Researcher: One leucine on the target, a class I SAM-dependent methyltransferase from Nocardiaceae, lies surrounded by side chains of our 87-residue minibinder.

The target sequence is: MSIVTETWRRGTSITSGWDFTVKHRAVAMAYTYLAFGSDYRRWYADLADVRNQIEGAALLDVPCGGGVVFGHLSGTSLARYVGADVSPSMLALASKEAEKTAIRNLEMVECDVVTMPYDAEFDLCLSYMGLHCMPDPAGAIAAMARAVRPGGVVRGSTVIVGTGWRNDRFVSLWQRRGIFADVYSENDLRRWLDTAGLDAITVERSGAIAYFSATKPARV

The starting binder is: GFFERLADDLSDDQRRQYEDVIARVEAAERLDRDDARDALAEILEENKDNPFAGTLVAAAFMDMHGDLFDDDDRDELRDLIRDALDD

Backbone model:
């Protein structure tokens, strides 16, 4: 088991501190600007756009973390929601978060994203702020691509390197602490999406955070 | 500004508990904008496992970047301070 995977499974004060941060808009806004040079209004806009895509949909959220997206998706009618995370401590936080929401058909699963068993079952796969914490982000993207149906969408965000010395310093700190795995460039992210067979690839930077979207081709 | 008002609302026990973080955020707020940003980021880095420190940094950041926030955000920070101080 990698050091990063062990850190997230163990549930440190740092990982619960991240969960607290992302669940409170004012704190998340300050943190992501100071750490990553990112105006996090971009993420809230991304979630608003996702709400327009998920009515009646089967949704996979990997990693689901502490369930930060639940409040943003409340009031939508999902056919299915699966939240997957390698961390039992994060899933415990997600279960508590789920009690506050009206999302029906919600399932949470402890698993490694790379080995998840889903095949062409979901309309949309979300992955927010997770790939930089995974030992095999390319394999994770491949698994997400397998999990969505033809015509389905993989979208999310990840921390990248090469966006300036201030941003890269924070990335380096979190890597030394075992919170982040190896962190890669925007070009690496584009390559992984392409290699996974996805098309219509978009990547938009917000400081050190890259927002991505890609579509699994409809049947050939 | 908003940070000072939040800090002024703390009890004497709360001030003692977070004395060092409060003093550092106060010092950071007196710096020029670029230096203040760097100082706040350093406070975050050194206190990443402390939600109260994160909340205080957010309040100071809000004073510097008020256009990014609304009254709901300000109420959120007030509530977080109150909640963090209840056991």
């Amino acid at each position: 088991m990698s050091i990063v995977t062990e850190t997230w499974r163990r549930g440190t004060s740092i990982t619960s501190g991240w969960d607290f941060t992302v669940k409170h808009r004012a704190v998340a806004m300050a943190y992501t600007y100071l750490a990553f040079g990112s105006d996090y209004r971009r993420w809230y806009a991304d979630l608003a756009d996702v709400r327009n895509q998920i009515e009646g949909a089967a949704l996979l959220d990997v990693p689901c973390g502490g369930g930060v997206v639940f409040g943003h998706l409340s009031g939508t009618s999902l056919a299915r929601y699966v939240g997957a995370d390698v961390s039992p401590s994060m899933l415990a936080l997600a279960s508590k978060e789920a009690e506050k929401t009206a999302i029906r058909n919600l399932e949470m699963v402890e698993c490694d994203v790379v080995t998840m068993p889903y095949d062409a079952e979901f309309d949309l796969c979300l992955s927010y702020m997770g790939l930089h914490c995974m030992p095999d982000p390319a394999g994770a993207i491949a698994a997400m691509a397998r999990a969505v149906r033809p015509g389905g969408v993989v979208r999310g965000s990840t921390v990248i390197v090469g966006t300036g010395w201030r941003n890269d310093r924070f990335v380096s700190l979190w890597q030394r602490r075992g919170i982040f795995a190896d962190v890669y460039s925007e070009n690496d992210l584009r390559r992984w999406l392409d290699t996974a067979g996805l098309d219509a690839i978009t990547v938009e930077r917000s400081g050190a955070i890259a927002y991505f979207s890609a579509t699994k081709p409809a049947r050939v | 500004g908003f940070f000072e008002r939040l800090a002024d609302d703390l009890s004497d026990d709360q001030r003692r508990q977070y004395e060092d973080v409060i003093a550092r955020v106060e010092a950071a707020e007196r710096l020029d904008r670029d230096d203040a940003r760097d100082a706040l980021a350093e406070i975050l880095e050194e206190n990443k496992d402390n939600p109260f420190a994160g909340t205080l940094v957010a309040a100071a950041f809000m004073d510097m970047h008020g256009d990014l926030f609304d009254d709901d955000d300000r109420d959120e920070l007030r509530d977080l301070i109150r909640d963090a101080l209840d056991d």

Modeller: That is target L34, covered by the binder's third and fourth helices. Every structure and binding outcome here is a computed prediction, with nothing measured. Each trial mutates the reference, the best binder so far.

Researcher: Suppose G54F were present, in helix 4. Would this be a poorer binder?

Modeller: No, it is predicted to be better, and becomes the reference. Glycine only grazes target V27, whereas phenylalanine rests against target Y31, probably filling a gap with aromatic packing. Binder L68 also gains a backbone hydrogen bond to target R25.

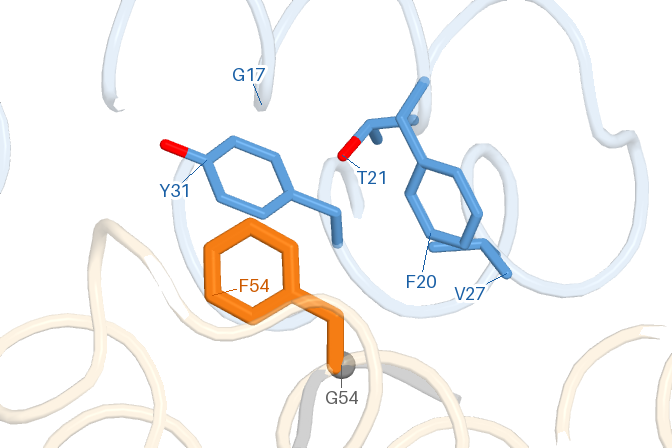
G54F near target V27 and Y31, with the old side chain gray, the new one orange and target residues blue. These views use one predicted model apiece and draw its polar contacts as dashes; only those that persist from model to model count as bonds in the text.

Researcher: Up, down or flat for E45Q in helix 3 with L68V in a loop?

Modeller: Flat, by prediction, so neither is kept. Binder position 45 trades a salt bridge to target R169 for packing on F170 and W174, which may even out. Valine, like leucine, contacts target M29, and adds R41.

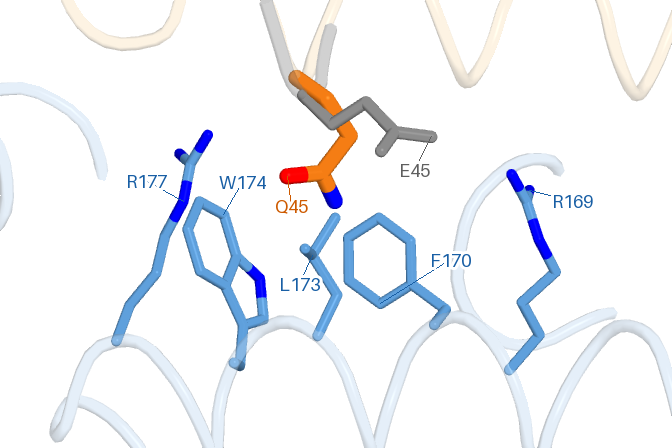
E45Q near target R169, F170 and W174.

Researcher: How does D38N, in helix 3, stack up against the reference?

Modeller: Behind it in predicted binding. Neutral asparagine loses the salt bridge to target R166, and binder R37 lets go of target R166 and N167. New packing elsewhere apparently fails to compensate.

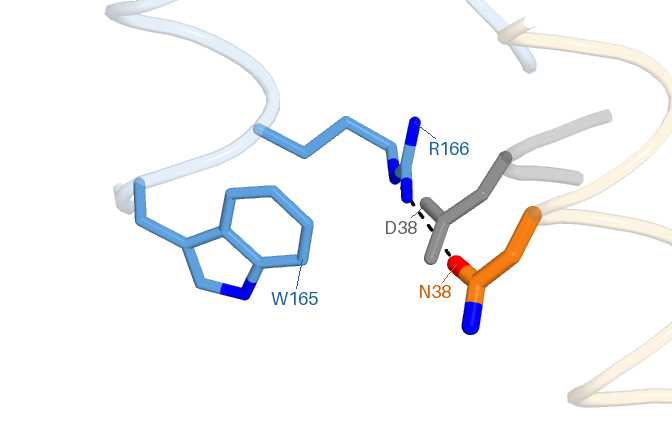
D38N near target W165 and R166.

Researcher: Would R37F in helix 3, with D73E in helix 5, weaken binding?

Modeller: Yes, greatly, the prediction says, and no reliable pose emerges. Binder R37 hydrogen-bonds to target N167 and the L34 backbone, which a phenyl ring cannot do. Binder D73 pairs with target R25, and glutamate is longer. Either mutation could be responsible.

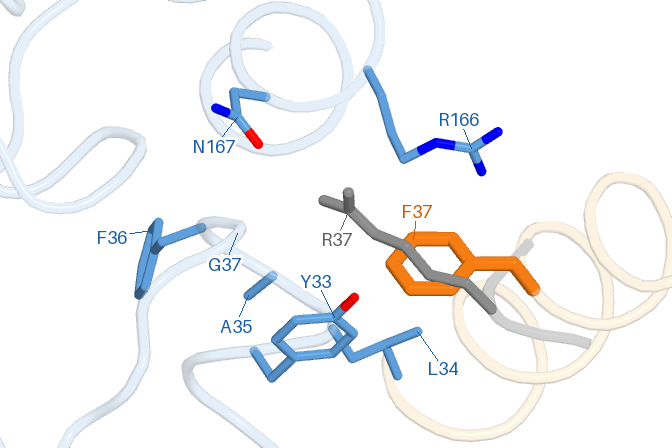
R37F near target L34, R166 and N167.

Researcher: Which way does V57M, in helix 4, move binding?

Modeller: Sharply down, as modelled. Both side chains only brush target L34, so the contacts leave this unexplained.

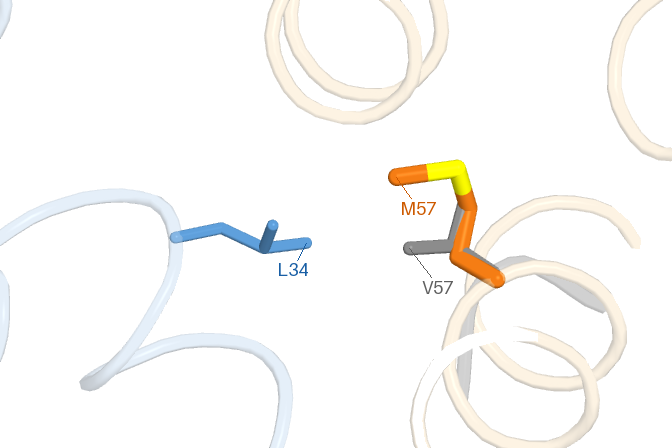
V57M near target L34.

Researcher: Where does L77P, in helix 5, stand against the reference?

Modeller: Far behind in predicted binding, with no dependable placement. Leucine sits against target A26. Proline lacks a backbone amide hydrogen and probably disrupts the helix.

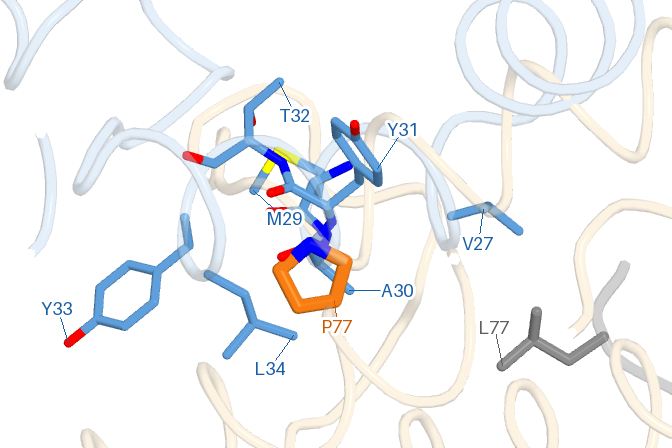
L77P laid onto the earlier design's pose, near target V27, M29 and A30.

Researcher: Suppose helix 4 carried F54R. A poorer binder?

Modeller: Yes, predicted to be poorer. Arginine gives up the packing on target Y31 and hydrogen-bonds to T21, while binder E45 gains a salt bridge to target R177. Those polar gains seem worth less than the ring.

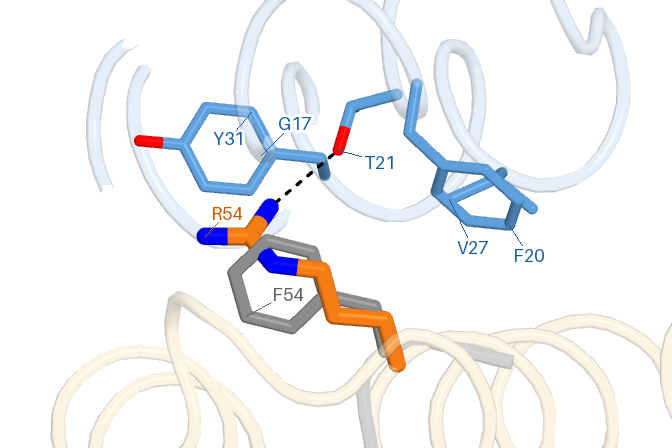
F54R near target T21, V27 and Y31.

Researcher: Up, down or flat for D73K in helix 5?

Modeller: Steeply down in the prediction, without a trustworthy pose. Aspartate forms a salt bridge with target R25, and lysine likely turns that attraction into repulsion.

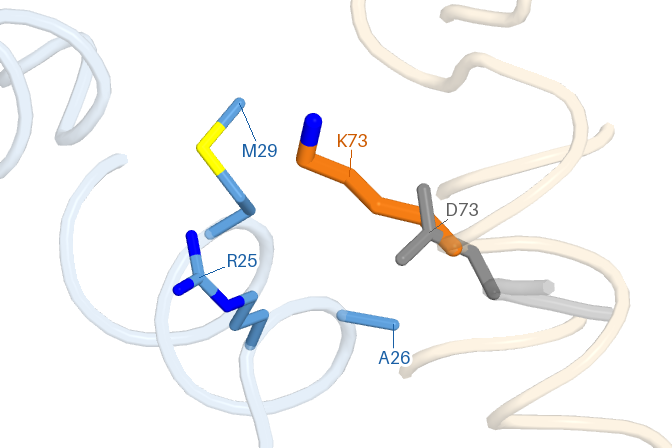
D73K near target R25, A26 and M29.

Researcher: How does L80H, also in helix 5, compare?

Modeller: It is predicted to fall far behind. Leucine contacts target F20 and H24, but histidine keeps only H24. Binder E76 also loses its hydrogen bonds to the target backbone at R25 and A26. A polar ring seems to fit badly here.

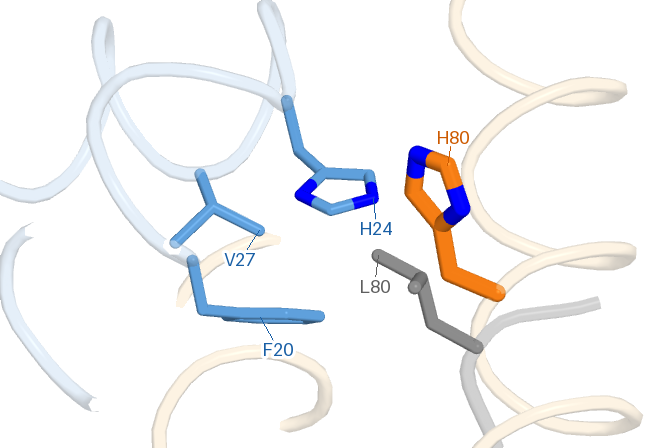
L80H near target F20 and H24.

Researcher: Would H65N in a loop, with L80Q in helix 5, make a poorer binder?

Modeller: Yes, much poorer by prediction. Asparagine loses histidine's contact with target Y33. Glutamine still reaches target F20 and H24, but binder E76 loses its backbone bonds and binder P51 leaves F20. Polarity at 80 may hurt again, though the mutations cannot be separated.

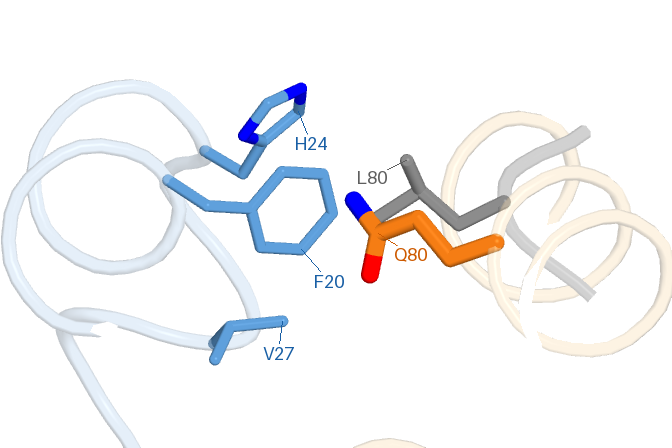
L80Q near target F20, H24 and V27.

Researcher: What direction does D38Q, in helix 3, take binding?

Modeller: Flat, as computed, so the reference stays. Glutamine loses the salt bridge to target R166, as asparagine does, but binder E42 and E45 gain bridges to target R169 and R177. These may offset the loss, so the charge at 38 seems dispensable.

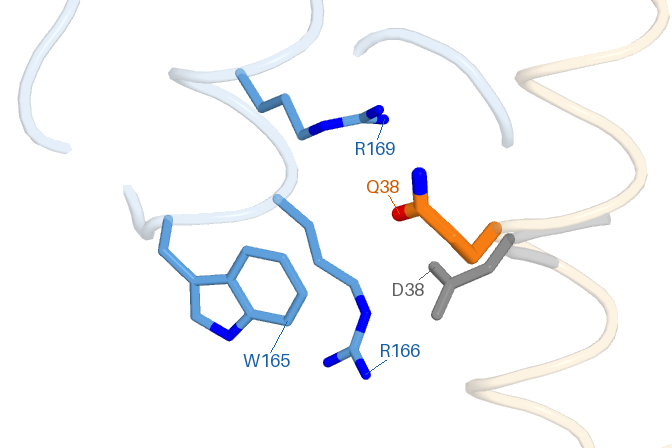
D38Q near target W165, R166 and R169.

Researcher: How does A58R, in helix 4, stack up?

Modeller: Far behind in predicted binding, and its pose is uncertain. Alanine lies against target V27, where a long, charged side chain probably has no room.

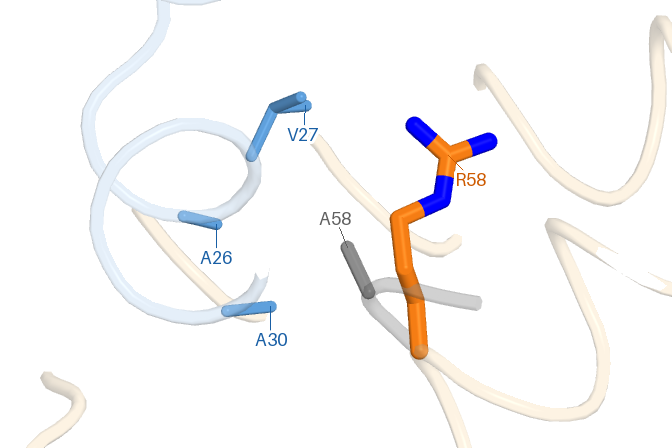
A58R near target A26, V27 and A30.

Researcher: Suppose we had F54G in helix 4 and H65L in the loop. Poorer?

Modeller: Yes, predicted to be much poorer, with no convincing pose. The binder sheds the rings that meet target Y31 and Y33. The starting design docks with glycine at 54, so H65L probably contributes.

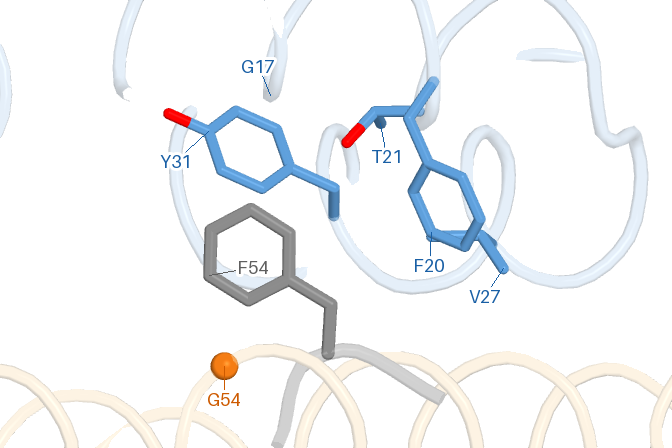
F54G laid onto the earlier design's pose, near target V27 and Y31.

Researcher: Up, down or flat for E45T in helix 3 with L80I in helix 5?

Modeller: Up, by prediction, and both enter the reference. Threonine gives up the salt bridge to target R169, packs against F170 and W174, and makes a backbone hydrogen bond with R177. Isoleucine keeps leucine's hydrophobic contact with target F20 and H24. Neither can be credited alone.

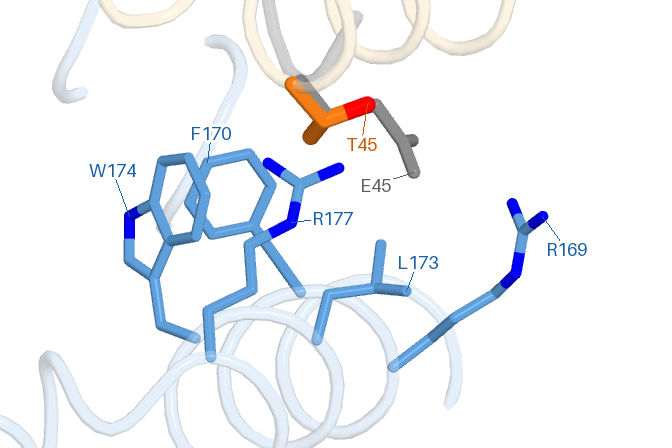
E45T near target F170, W174 and R177.

Researcher: How does A23R, in helix 2, fare against that reference?

Modeller: Roughly level in predicted binding, and it is not kept. Neither side chain makes lasting contact with the target, which probably explains it.

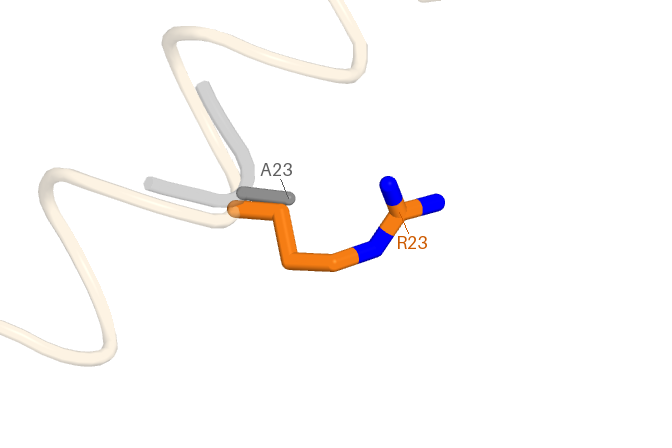
A23R, with no target residue close enough to be drawn.

Researcher: Would the loop mutations D49E and L68A weaken binding?

Modeller: Yes, greatly, as modelled. Glutamate preserves the hydrogen bond to target S13, while alanine loses the packing on target M29 and makes a backbone bond to R25. Binder F54 also leaves target Y31, and binder T45 loses its bond with target R177. The shortened side chain is a plausible but unproven cause.

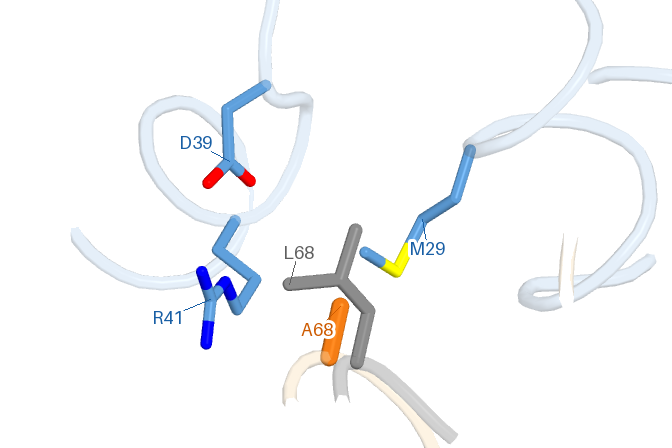
L68A near target M29, D39 and R41.

Researcher: And the direction for D49I in the loop with E76D in helix 5?

Modeller: Flat in the prediction, so neither is kept. Isoleucine loses contact with target S13. The shorter aspartate hydrogen-bonds to target H24 instead of the R25 and A26 backbone. Those original bonds appear replaceable, at least in this combination.

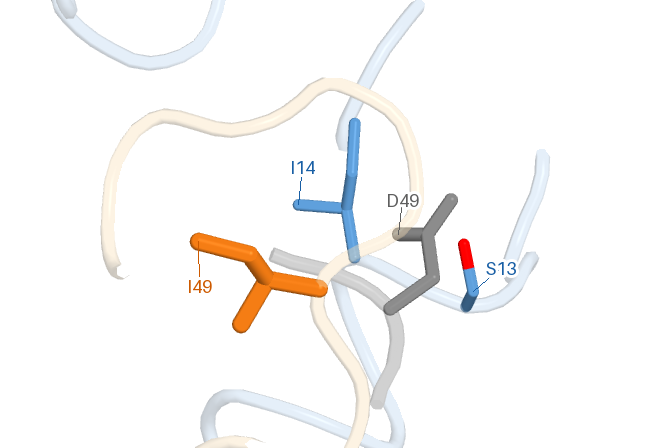
D49I near target S13 and I14.

Researcher: Which design is best overall?

Modeller: The one carrying G54F, E45T and L80I. It is predicted to bind far better than the start, with a confidently modelled interface.

Its sequence is: GFFERLADDLSDDQRRQYEDVIARVEAAERLDRDDARDALAEILTENKDNPFAFTLVAAAFMDMHGDLFDDDDRDELRDIIRDALDD

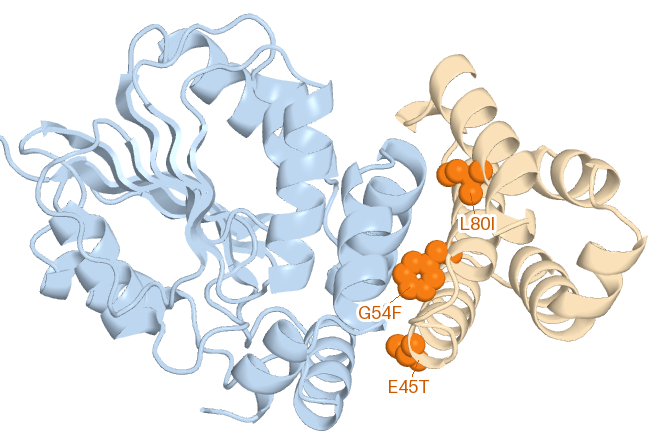
The final complex, with the target pale blue, the binder pale orange and side chains that differ from the start as orange spheres.

Researcher: So what does this target want from a binder?

Modeller: The predictions favor a hydrophobic centre, with binder L40, A41, L44 and F61 around target L34, an aromatic ring at 54 against target Y31, and small A58 against target V27. Binder L77 covers target A26, and an aliphatic residue at 80 suits target F20 and H24. Threonine at 45, beside the target's F170 and W174, is favored together with isoleucine at 80.

Around that centre, they favor an acid at binder 73 facing target R25. Binder R37, H65 and a sizeable hydrophobe at 68 look worth keeping, although their mutations all come in pairs. Position 38 tolerates glutamine better than asparagine. The predictions argue against arginine at 54 or 58, methionine at 57, lysine at 73, proline at 77 and polar side chains at 80.